Nanobody mutations against a thioredoxin-like protein

The target was a thioredoxin-like fold domain-containing protein from a Clostridiales bacterium.

Target sequence: MSNITLYHFEGCPACGHAKEWIKELYQEKPELKDAKVELVDVHKTPNFKAPAPFYYVPTFFVDGKKVLEGAVTKEKVEEILRQGLNA

Starting nanobody: EVQLVESGGGVVQPGGSLRLSCAASGFTISYYSTYWYRQAAGIERELIARITSEGITDYVDSVKGRFTISRDNSENTMYLQMNSLRAEDTGLYYCAKFALASGDSFRYIWGQGTLVTVSS

The two are predicted to dock like this:
């Protein structure tokens, strides 16, 4: 299982959509629940470090590699969760 | 237009102090979380300090106890007080904030940077 990290903040609508789509995908496709996502709030998490620079939120990392930056779709979120299962 | 302008960089001896400024225009600095980053030659930009809209401050371990972030809302300016400077603090220092971008995402906007050189 790979480590998935989502950088976000509260009040970012695209970030909110990403979080809701993760929740929905876990309910619709229970095998995806094994792909755990660590949430890092860029405004509230003290002393955070990212494995590489990112310049947008939301931003997803899988095993230290940035895989998606900026606005997302539910389809892309599913792809990221499946990437975390296959590693 | 939204801008951030860094200043206050210079050459200083180890153990010395500098105060960097980040002047904001086009927005009210106290309404946003704002950040200091630095970039040494040959390495990626590193987040070093953050101040939230509520005034909460956070620092990476390498600068804790030596650097202090603050702001003056009447001057619309954020500061980084750097004490006990070391050679590894040499680099280009940026201030940043997230701004609304396409698809209701947010992206960093940056200043041009101000150079800090710590050398004997």
């Amino acid at each position: 299982m790979s480590n998935i990290t989502l950088y976000h903040f509260e009040g970012c609508p695209a970030c909110g959509h990403a979080k809701e789509w993760i929740k929905e995908l876990y309910q619709e496709k229970p095998e995806l629940k094994d792909a755990k996502v660590e949430l890092v709030d860029v405004h509230k998490t003290p002393n955070f470090k990212a494995p590489a620079p990112f310049y947008y939120v939301p931003t997803f990392f899988v095993d230290g590699k940035k895989v998606l930056e900026g606005a997302v779709t539910k389809e892309k979120v599913e792809e990221i969760l499946r990437q975390g299962l296959n590693a | 237009e939204v801008q951030l302008v860094e200043s206050g960089g210079g050459v200083v001896q180890p153990g010395g102090s500098l105060r960097l400024s980040c002047a904001a225009s086009g927005f009210t600095i106290s309404y946003y979380s704002t950040y200091w980053y630095r970039q040494a030659a040959g390495i990626e930009r590193e987040l070093i300090a953050r101040i939230t809209s509520e005034g909460i401050t956070d620092y990476v371990d390498s600068v804790k106890g030596r650097f202090t972030i603050s702001r003056d809302n009447s001057e619309n300016t954020m500061y980084l007080q750097m004490n006990s400077l070391r050679a590894e603090d040499t680099g280009l220092y940026y201030c940043a904030k997230f701004a609304l971008a396409s698809g209701d995402s947010f992206r960093y906007i940056w200043g041009q940077g101000t150079l800090v050189t710590v050398s004997s």

Every structure and binding outcome here was predicted by computer, and nothing was measured.

The first design made two mutations in the nanobody, D58S in CDR2 and A101W in CDR3 (numbered sequentially along the chain). D58 had rested against the target's P46, and A101 against its Y56. The design came out far behind in the prediction, so the parent sequence, meaning the best so far, stayed the same. With no reliable placement on the target, the cause was uncertain, though tryptophan may have been too large for alanine's space.

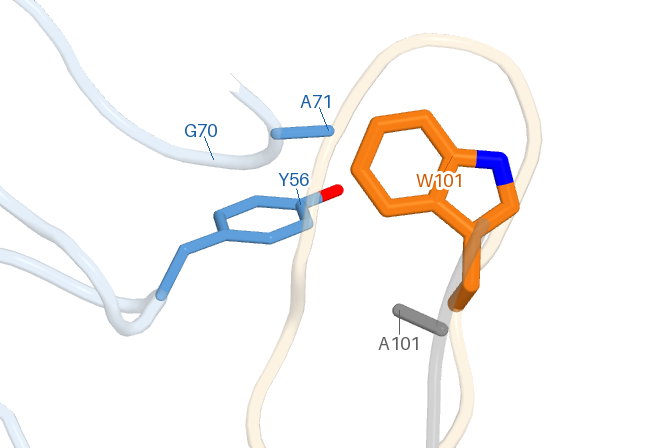
A101W overlaid on the parent's pose, with the old side chain in gray, the new one in orange and target Y56, G70 and A71 in blue. In every panel, a dashed line is a polar contact in that particular model; a bond that most other predictions lack is treated as absent in the text.

The next design combined Y35F and Y108W. Y35 had hydrogen-bonded to the backbone of target V42, while Y108 lay against target Y55 and bonded to it backbone to backbone. Predicted affinity decreased, and both mutations were dropped. The new contacts were unclear, but phenylalanine lacks tyrosine's hydrogen-bonding hydroxyl, and the larger tryptophan could have disturbed the backbone pairing.

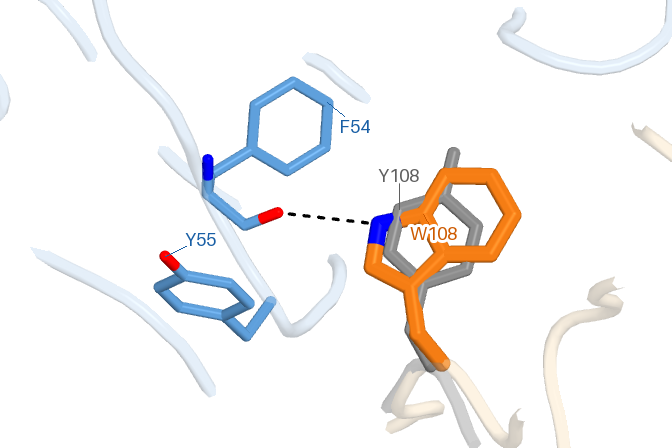
Y108W beside target F54 and Y55.

S33D and D104G changed a CDR1 serine that touched target H43 and a CDR3 aspartate that touched target P13 and shared a backbone hydrogen bond with the adjacent A14. This pair came out behind in the prediction and was set aside. No dependable complex emerged, so neither mutation could be singled out, although a charge beside the target's H43 may have been unwelcome.

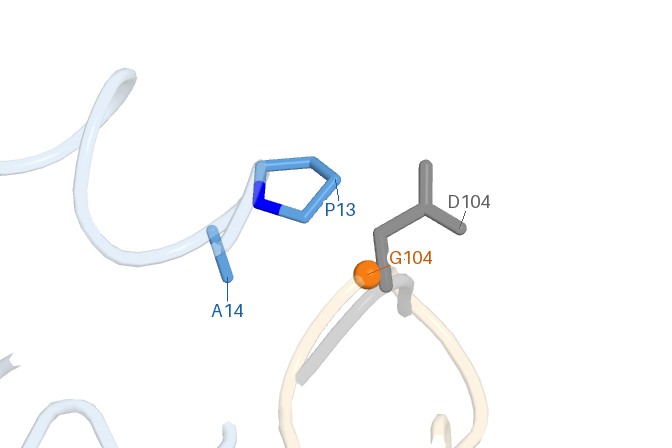
D104G near target P13 and A14.

Y59R came with R107E. Y59 had only grazed target N47, whereas R107 lay against target Y56. Predicted affinity fell sharply, and the parent sequence stood. The binding geometry was unresolved, but arginine can lie favorably along an aromatic ring, and a shorter, negative glutamate would probably be a poor substitute.

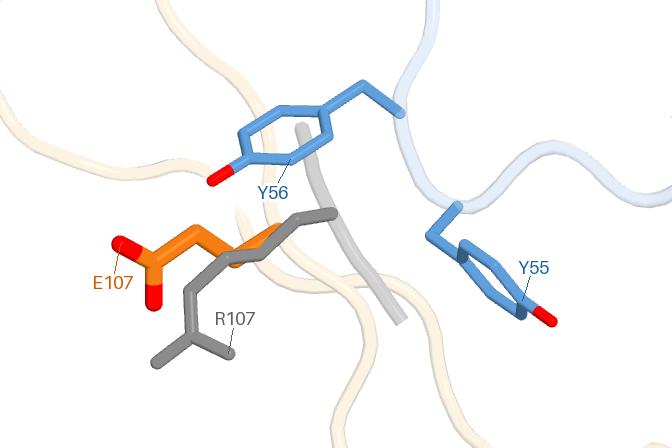
R107E overlaid on the parent's pose, by target Y55 and Y56.

S105M and F106Y altered neighbors in CDR3. S105 had sat against target G70 and A71, and F106 against target F9 and C12, with a backbone hydrogen bond to target V57. The prediction put this design behind, and it was not kept. Its contacts could not be trusted, though a long methionine may have fitted poorly so close to the target's backbone.

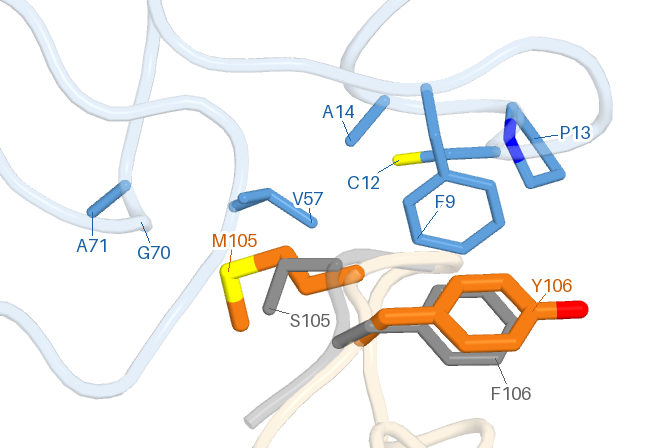
F106Y and S105M among target F9, C12, V57, G70 and A71.

D58L and Y108V replaced the side chains that met the target's P46 and Y55, respectively. Predicted affinity decreased, leaving the parent sequence in place. There was no clear pose to inspect. Valine would offer the target's tyrosine less surface than a ring did, and losing the aspartate's charge could also have mattered.

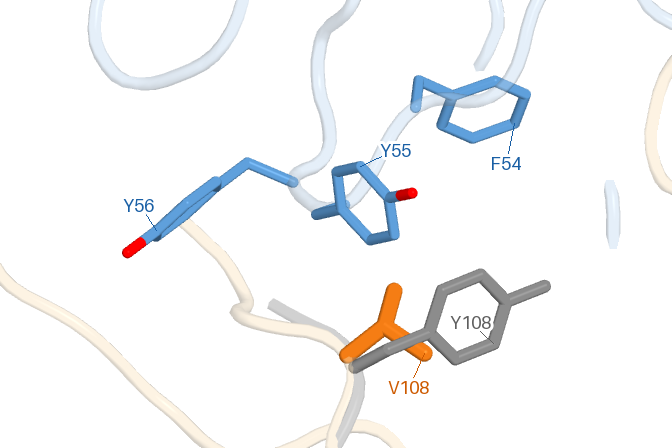
Y108V beside target F54, Y55 and Y56.

S33R and D104F revisited the serine next to target H43 and the aspartate next to target P13 and A14. The result was a large decrease in predicted affinity, and both were discarded. The nanobody had no well-defined position. A long, charged arginine by the histidine or a bulky ring against the target's helix might each have been responsible.

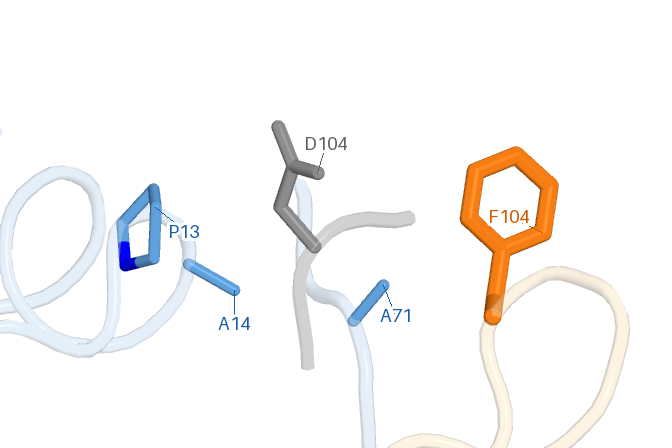
D104F overlaid on the parent's pose, near target P13, A14 and A71.

Another design paired D58I with G103L. D58 had contacted target P46, and G103 had lightly brushed target A14 and A71. It finished far behind in the prediction and went no further. Without a credible complex, the contacts could not explain the loss or divide it between the mutations.

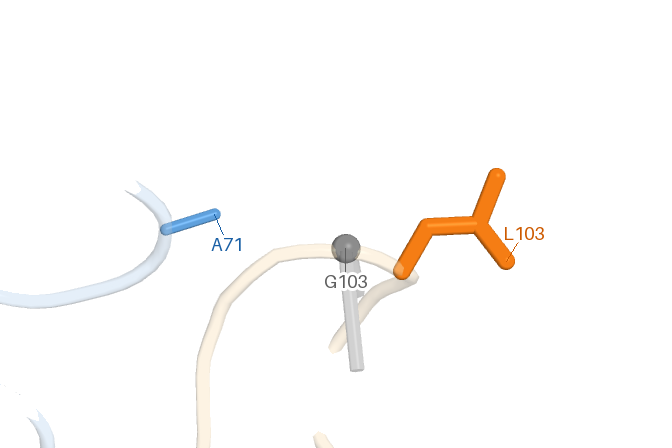
G103L overlaid on the parent's pose, by target A71.

S33T and R50K were both conservative mutations. S33 had touched target H43, while R50 in CDR2 hydrogen-bonded to the backbone of target V42 and H43 and leaned on H43 and K44. Predicted affinity was essentially unchanged, so the parent sequence was retained. T33 still met target H43, K50 bonded to the backbone of target V42 and T45, and the nanobody's D58 gained a bond to the backbone of target N47. One polar network seemed to have been traded for a comparable one.

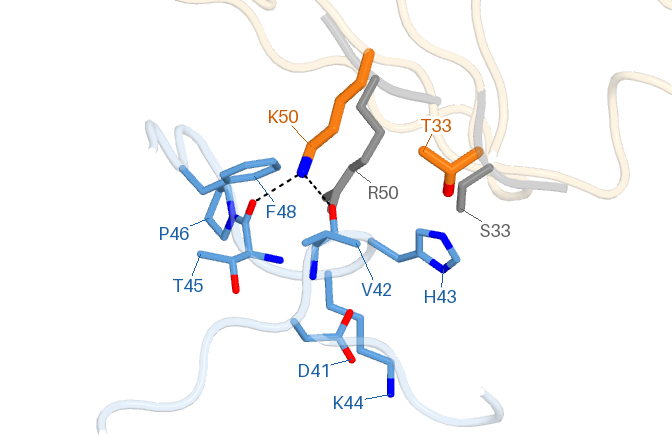
R50K and S33T with target V42, H43, K44 and T45.

F98W was combined with D104G. F98 in CDR3 had nestled among target F9, V42, Y56 and V57, and D104 had met target P13 and A14. This design came out ahead in the prediction and became the parent sequence. W98 kept the old ring's partners and also reached target H43 and Y55, while the nanobody's R45 gained a backbone hydrogen bond to that same Y55. G104 gave up the contact with target P13 but preserved the bond to A14, which needs no side chain. The larger ring plausibly filled this mostly hydrophobic patch better, though the glycine may have contributed.

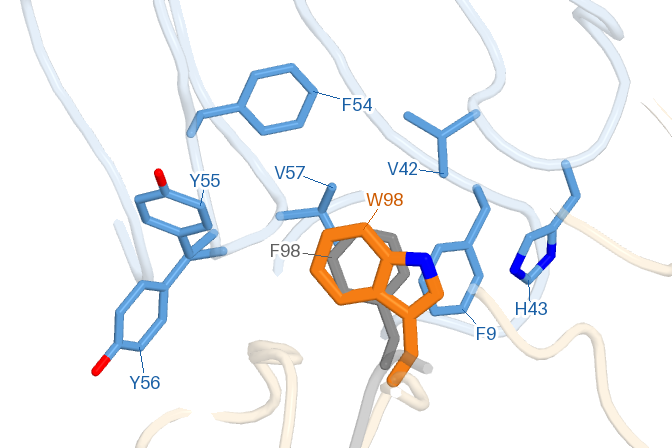
F98W among target F9, V42, H43, Y55, Y56 and V57.

On that background came R50Y and D58E. Both old residues touched target P46, and R50 also bonded to the backbone of target H43. Predicted affinity dropped steeply, and neither mutation was kept. No trustworthy arrangement was found. Since lysine had been tolerated at 50, that stretch of target backbone may prefer a flexible, positive hydrogen-bond donor to a rigid ring.

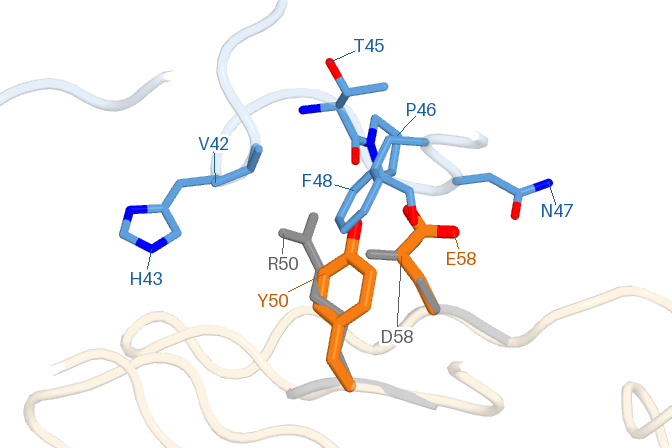
R50Y and D58E overlaid on the parent's pose, near target V42, H43 and P46.

S102G and G104Y changed a serine that skimmed target A71 and the glycine bonded to the backbone of target A14. The design landed far behind in the prediction and was dropped. Its placement was uncertain, but the result echoed the design containing D104F, suggesting little room for an aromatic ring beside the target's helix.

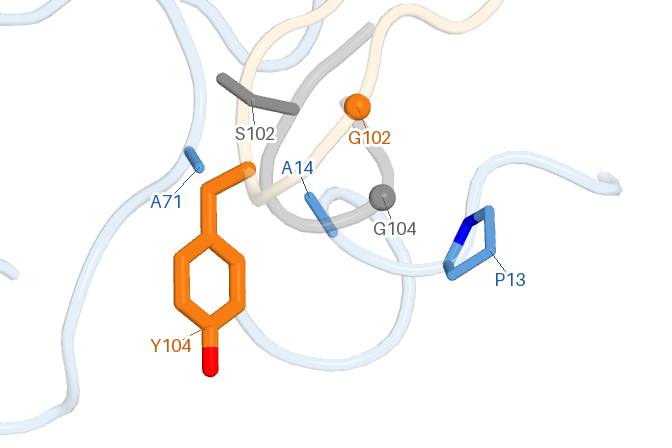
G104Y and S102G overlaid on the parent's pose, by target P13, A14 and A71.

Next were G103F and F106L. G103 had made only glancing contact with target A14 and A71, while F106 covered target F9 and C12 and paired with the backbone of target V57. A large decrease in predicted affinity left the parent sequence unchanged. The new contacts were unresolved, although leucine may have covered that surface less well than a flat ring.

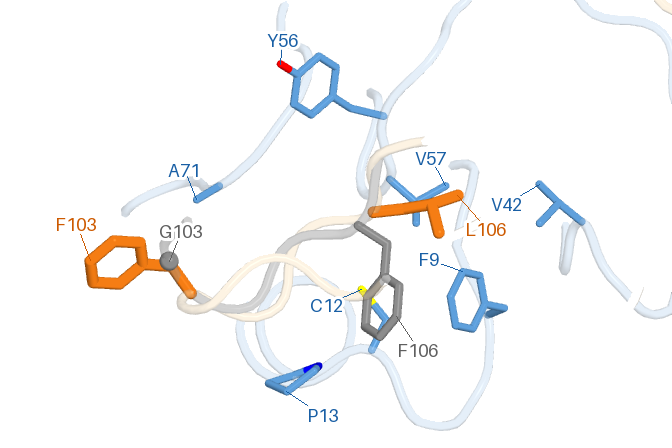
F106L and G103F overlaid on the parent's pose, near target F9, C12, V57 and A71.

Y59R and F106Y were then tried together. Y59 had no consistent target contact in this parent, and F106 still met target F9, C12 and V57. Predicted affinity increased, and both mutations were carried forward. R59 also lacked a consistent partner, and Y106 reproduced the phenylalanine's contacts, so these did not explain the gain. Each mutation had earlier appeared in a design that fell behind, which suggested that their former companions, R107E and S105M, or the older background had been the problem.

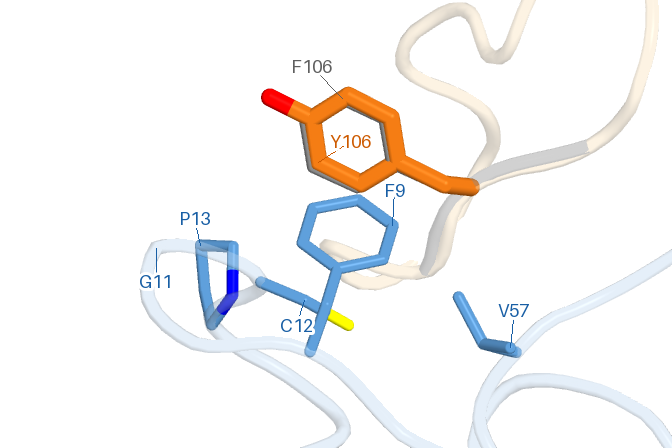
F106Y with target F9, G11, C12, P13 and V57.

W98S and Y108I replaced two aromatic residues. W98 had contacted target F9, V42 and Y55 through V57, and Y108 had run alongside target Y55. The pair came out far behind in the prediction and was rejected. No convincing complex remained, probably because removing both rings took away much of the surface that met the target's own aromatic side chains.

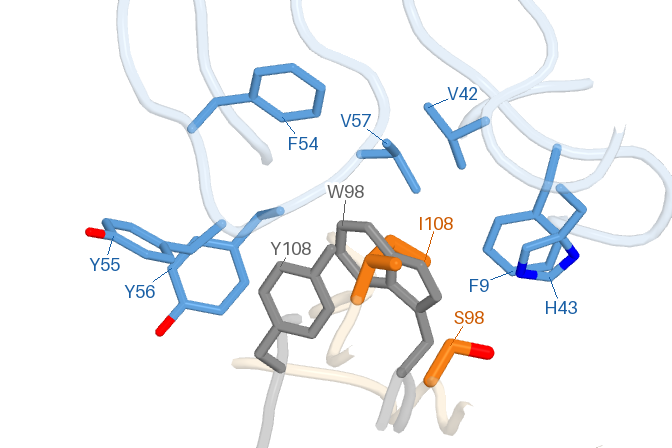
W98S and Y108I among target F9, V42, Y55, Y56 and V57.

W98Y and Y106W exchanged rings for other rings. W98 had spanned target F9, V42 and Y55 through V57, with Y106 against target F9 and C12 and bonded to V57. Predicted affinity decreased greatly, and the parent sequence held. The pose was too uncertain to interpret, but aromatic character alone was apparently insufficient. Tyrosine may have underfilled one site, or tryptophan crowded the other.

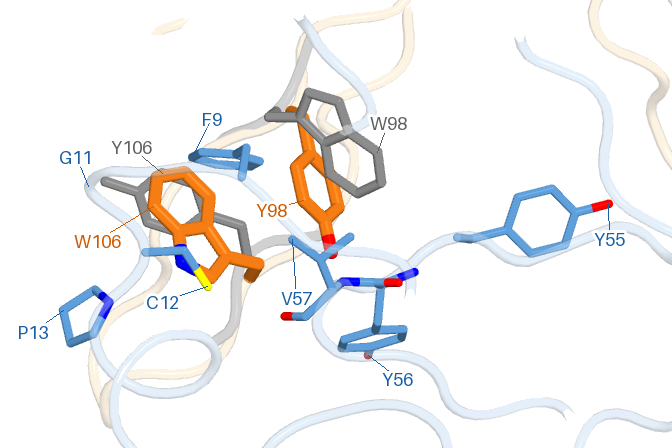
W98Y and Y106W overlaid on the parent's pose, near target F9, C12, Y56 and V57.

R50S and R107I replaced two arginines, the first bonded to the backbone of target V42 and H43 and the second resting on target Y56. In the prediction this design trailed far behind, and it was not retained. Its contacts were undetermined. Serine was probably too short to reach the same backbone, and isoleucine could not offer the tyrosine ring a positive charge.

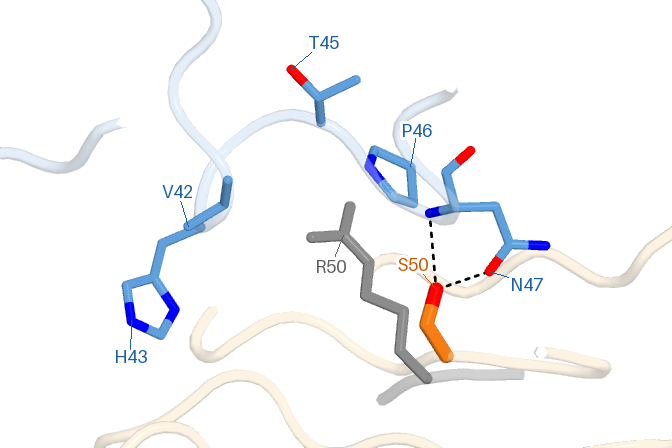
R50S near target V42, H43, T45 and P46.

S33H and S102P changed two serines that, in this parent, only brushed target H43 and A71, respectively. The design came out ahead in the prediction and took over as the parent sequence. H33 now sat against the target's H43, while P102 remained in faint contact with its A71. Fuller contact between the histidine rings may have helped, as may a proline stiffening CDR3, but the two effects were not separated.

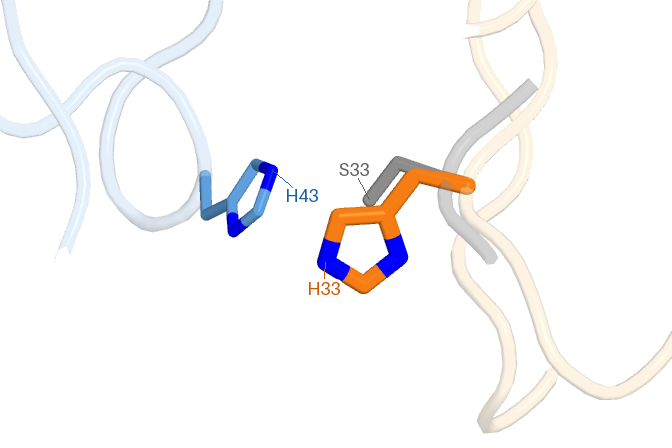
S33H beside target H43.

G103F and S105V altered the glycine that skirted target A14 and A71 and the serine against target G70 and A71. Predicted affinity stayed about level, and neither was adopted. F103 just grazed target A14, V105 contacted target A14, P58 and G70, and the nanobody's R50 lost its bond to the backbone of target V42. Gains and losses may have canceled. The tolerated ring at 103 also hinted that F106L had been the costlier half of its earlier pairing.

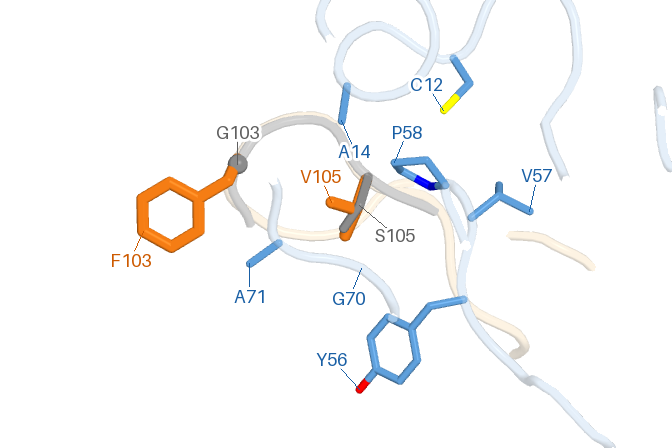
S105V and G103F among target A14, P58, G70 and A71.

The best design overall carried S33H, Y59R, F98W, S102P, D104G and F106Y. It came out far ahead of the starting nanobody in the prediction, with a confidently modelled interface.

Final sequence: EVQLVESGGGVVQPGGSLRLSCAASGFTISYYHTYWYRQAAGIERELIARITSEGITDRVDSVKGRFTISRDNSENTMYLQMNSLRAEDTGLYYCAKWALAPGGSYRYIWGQGTLVTVSS

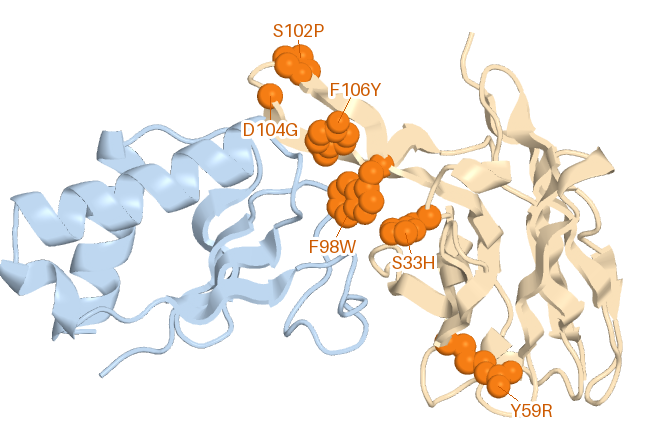
The final complex, with the target in pale blue, the nanobody in pale orange and side chains that differ from the start as orange spheres.

The predictions favored a binder built around an aromatic CDR3: tryptophan at 98 against target F9, V42 and Y55 through V57, tyrosine or phenylalanine at 106 against target F9 and C12, and tyrosine at 108 along target Y55. Backbone hydrogen bonds from binder positions 104, 106 and 108 anchored this loop. The framework contributed too, with Y37, R45 and W110 around the target's Y55, and L47 and V60 against its F48.

Around that core, the predictions favored a long, positive side chain at 50 to reach the backbone near target V42, histidine at 33 beside target H43, aspartate at 58 by target P46, and arginine at 107 on target Y56. Small residues suited 104 and 105, and proline was accommodated at 102. Because mutations came in pairs, the warnings are tentative, but the predictions argued against removing the rings at 98, 106 or 108, placing tryptophan at 101, 106 or 108, putting aspartate or arginine at 33 or a ring at 104, replacing D58, and giving up the positive charge at 50 or 107.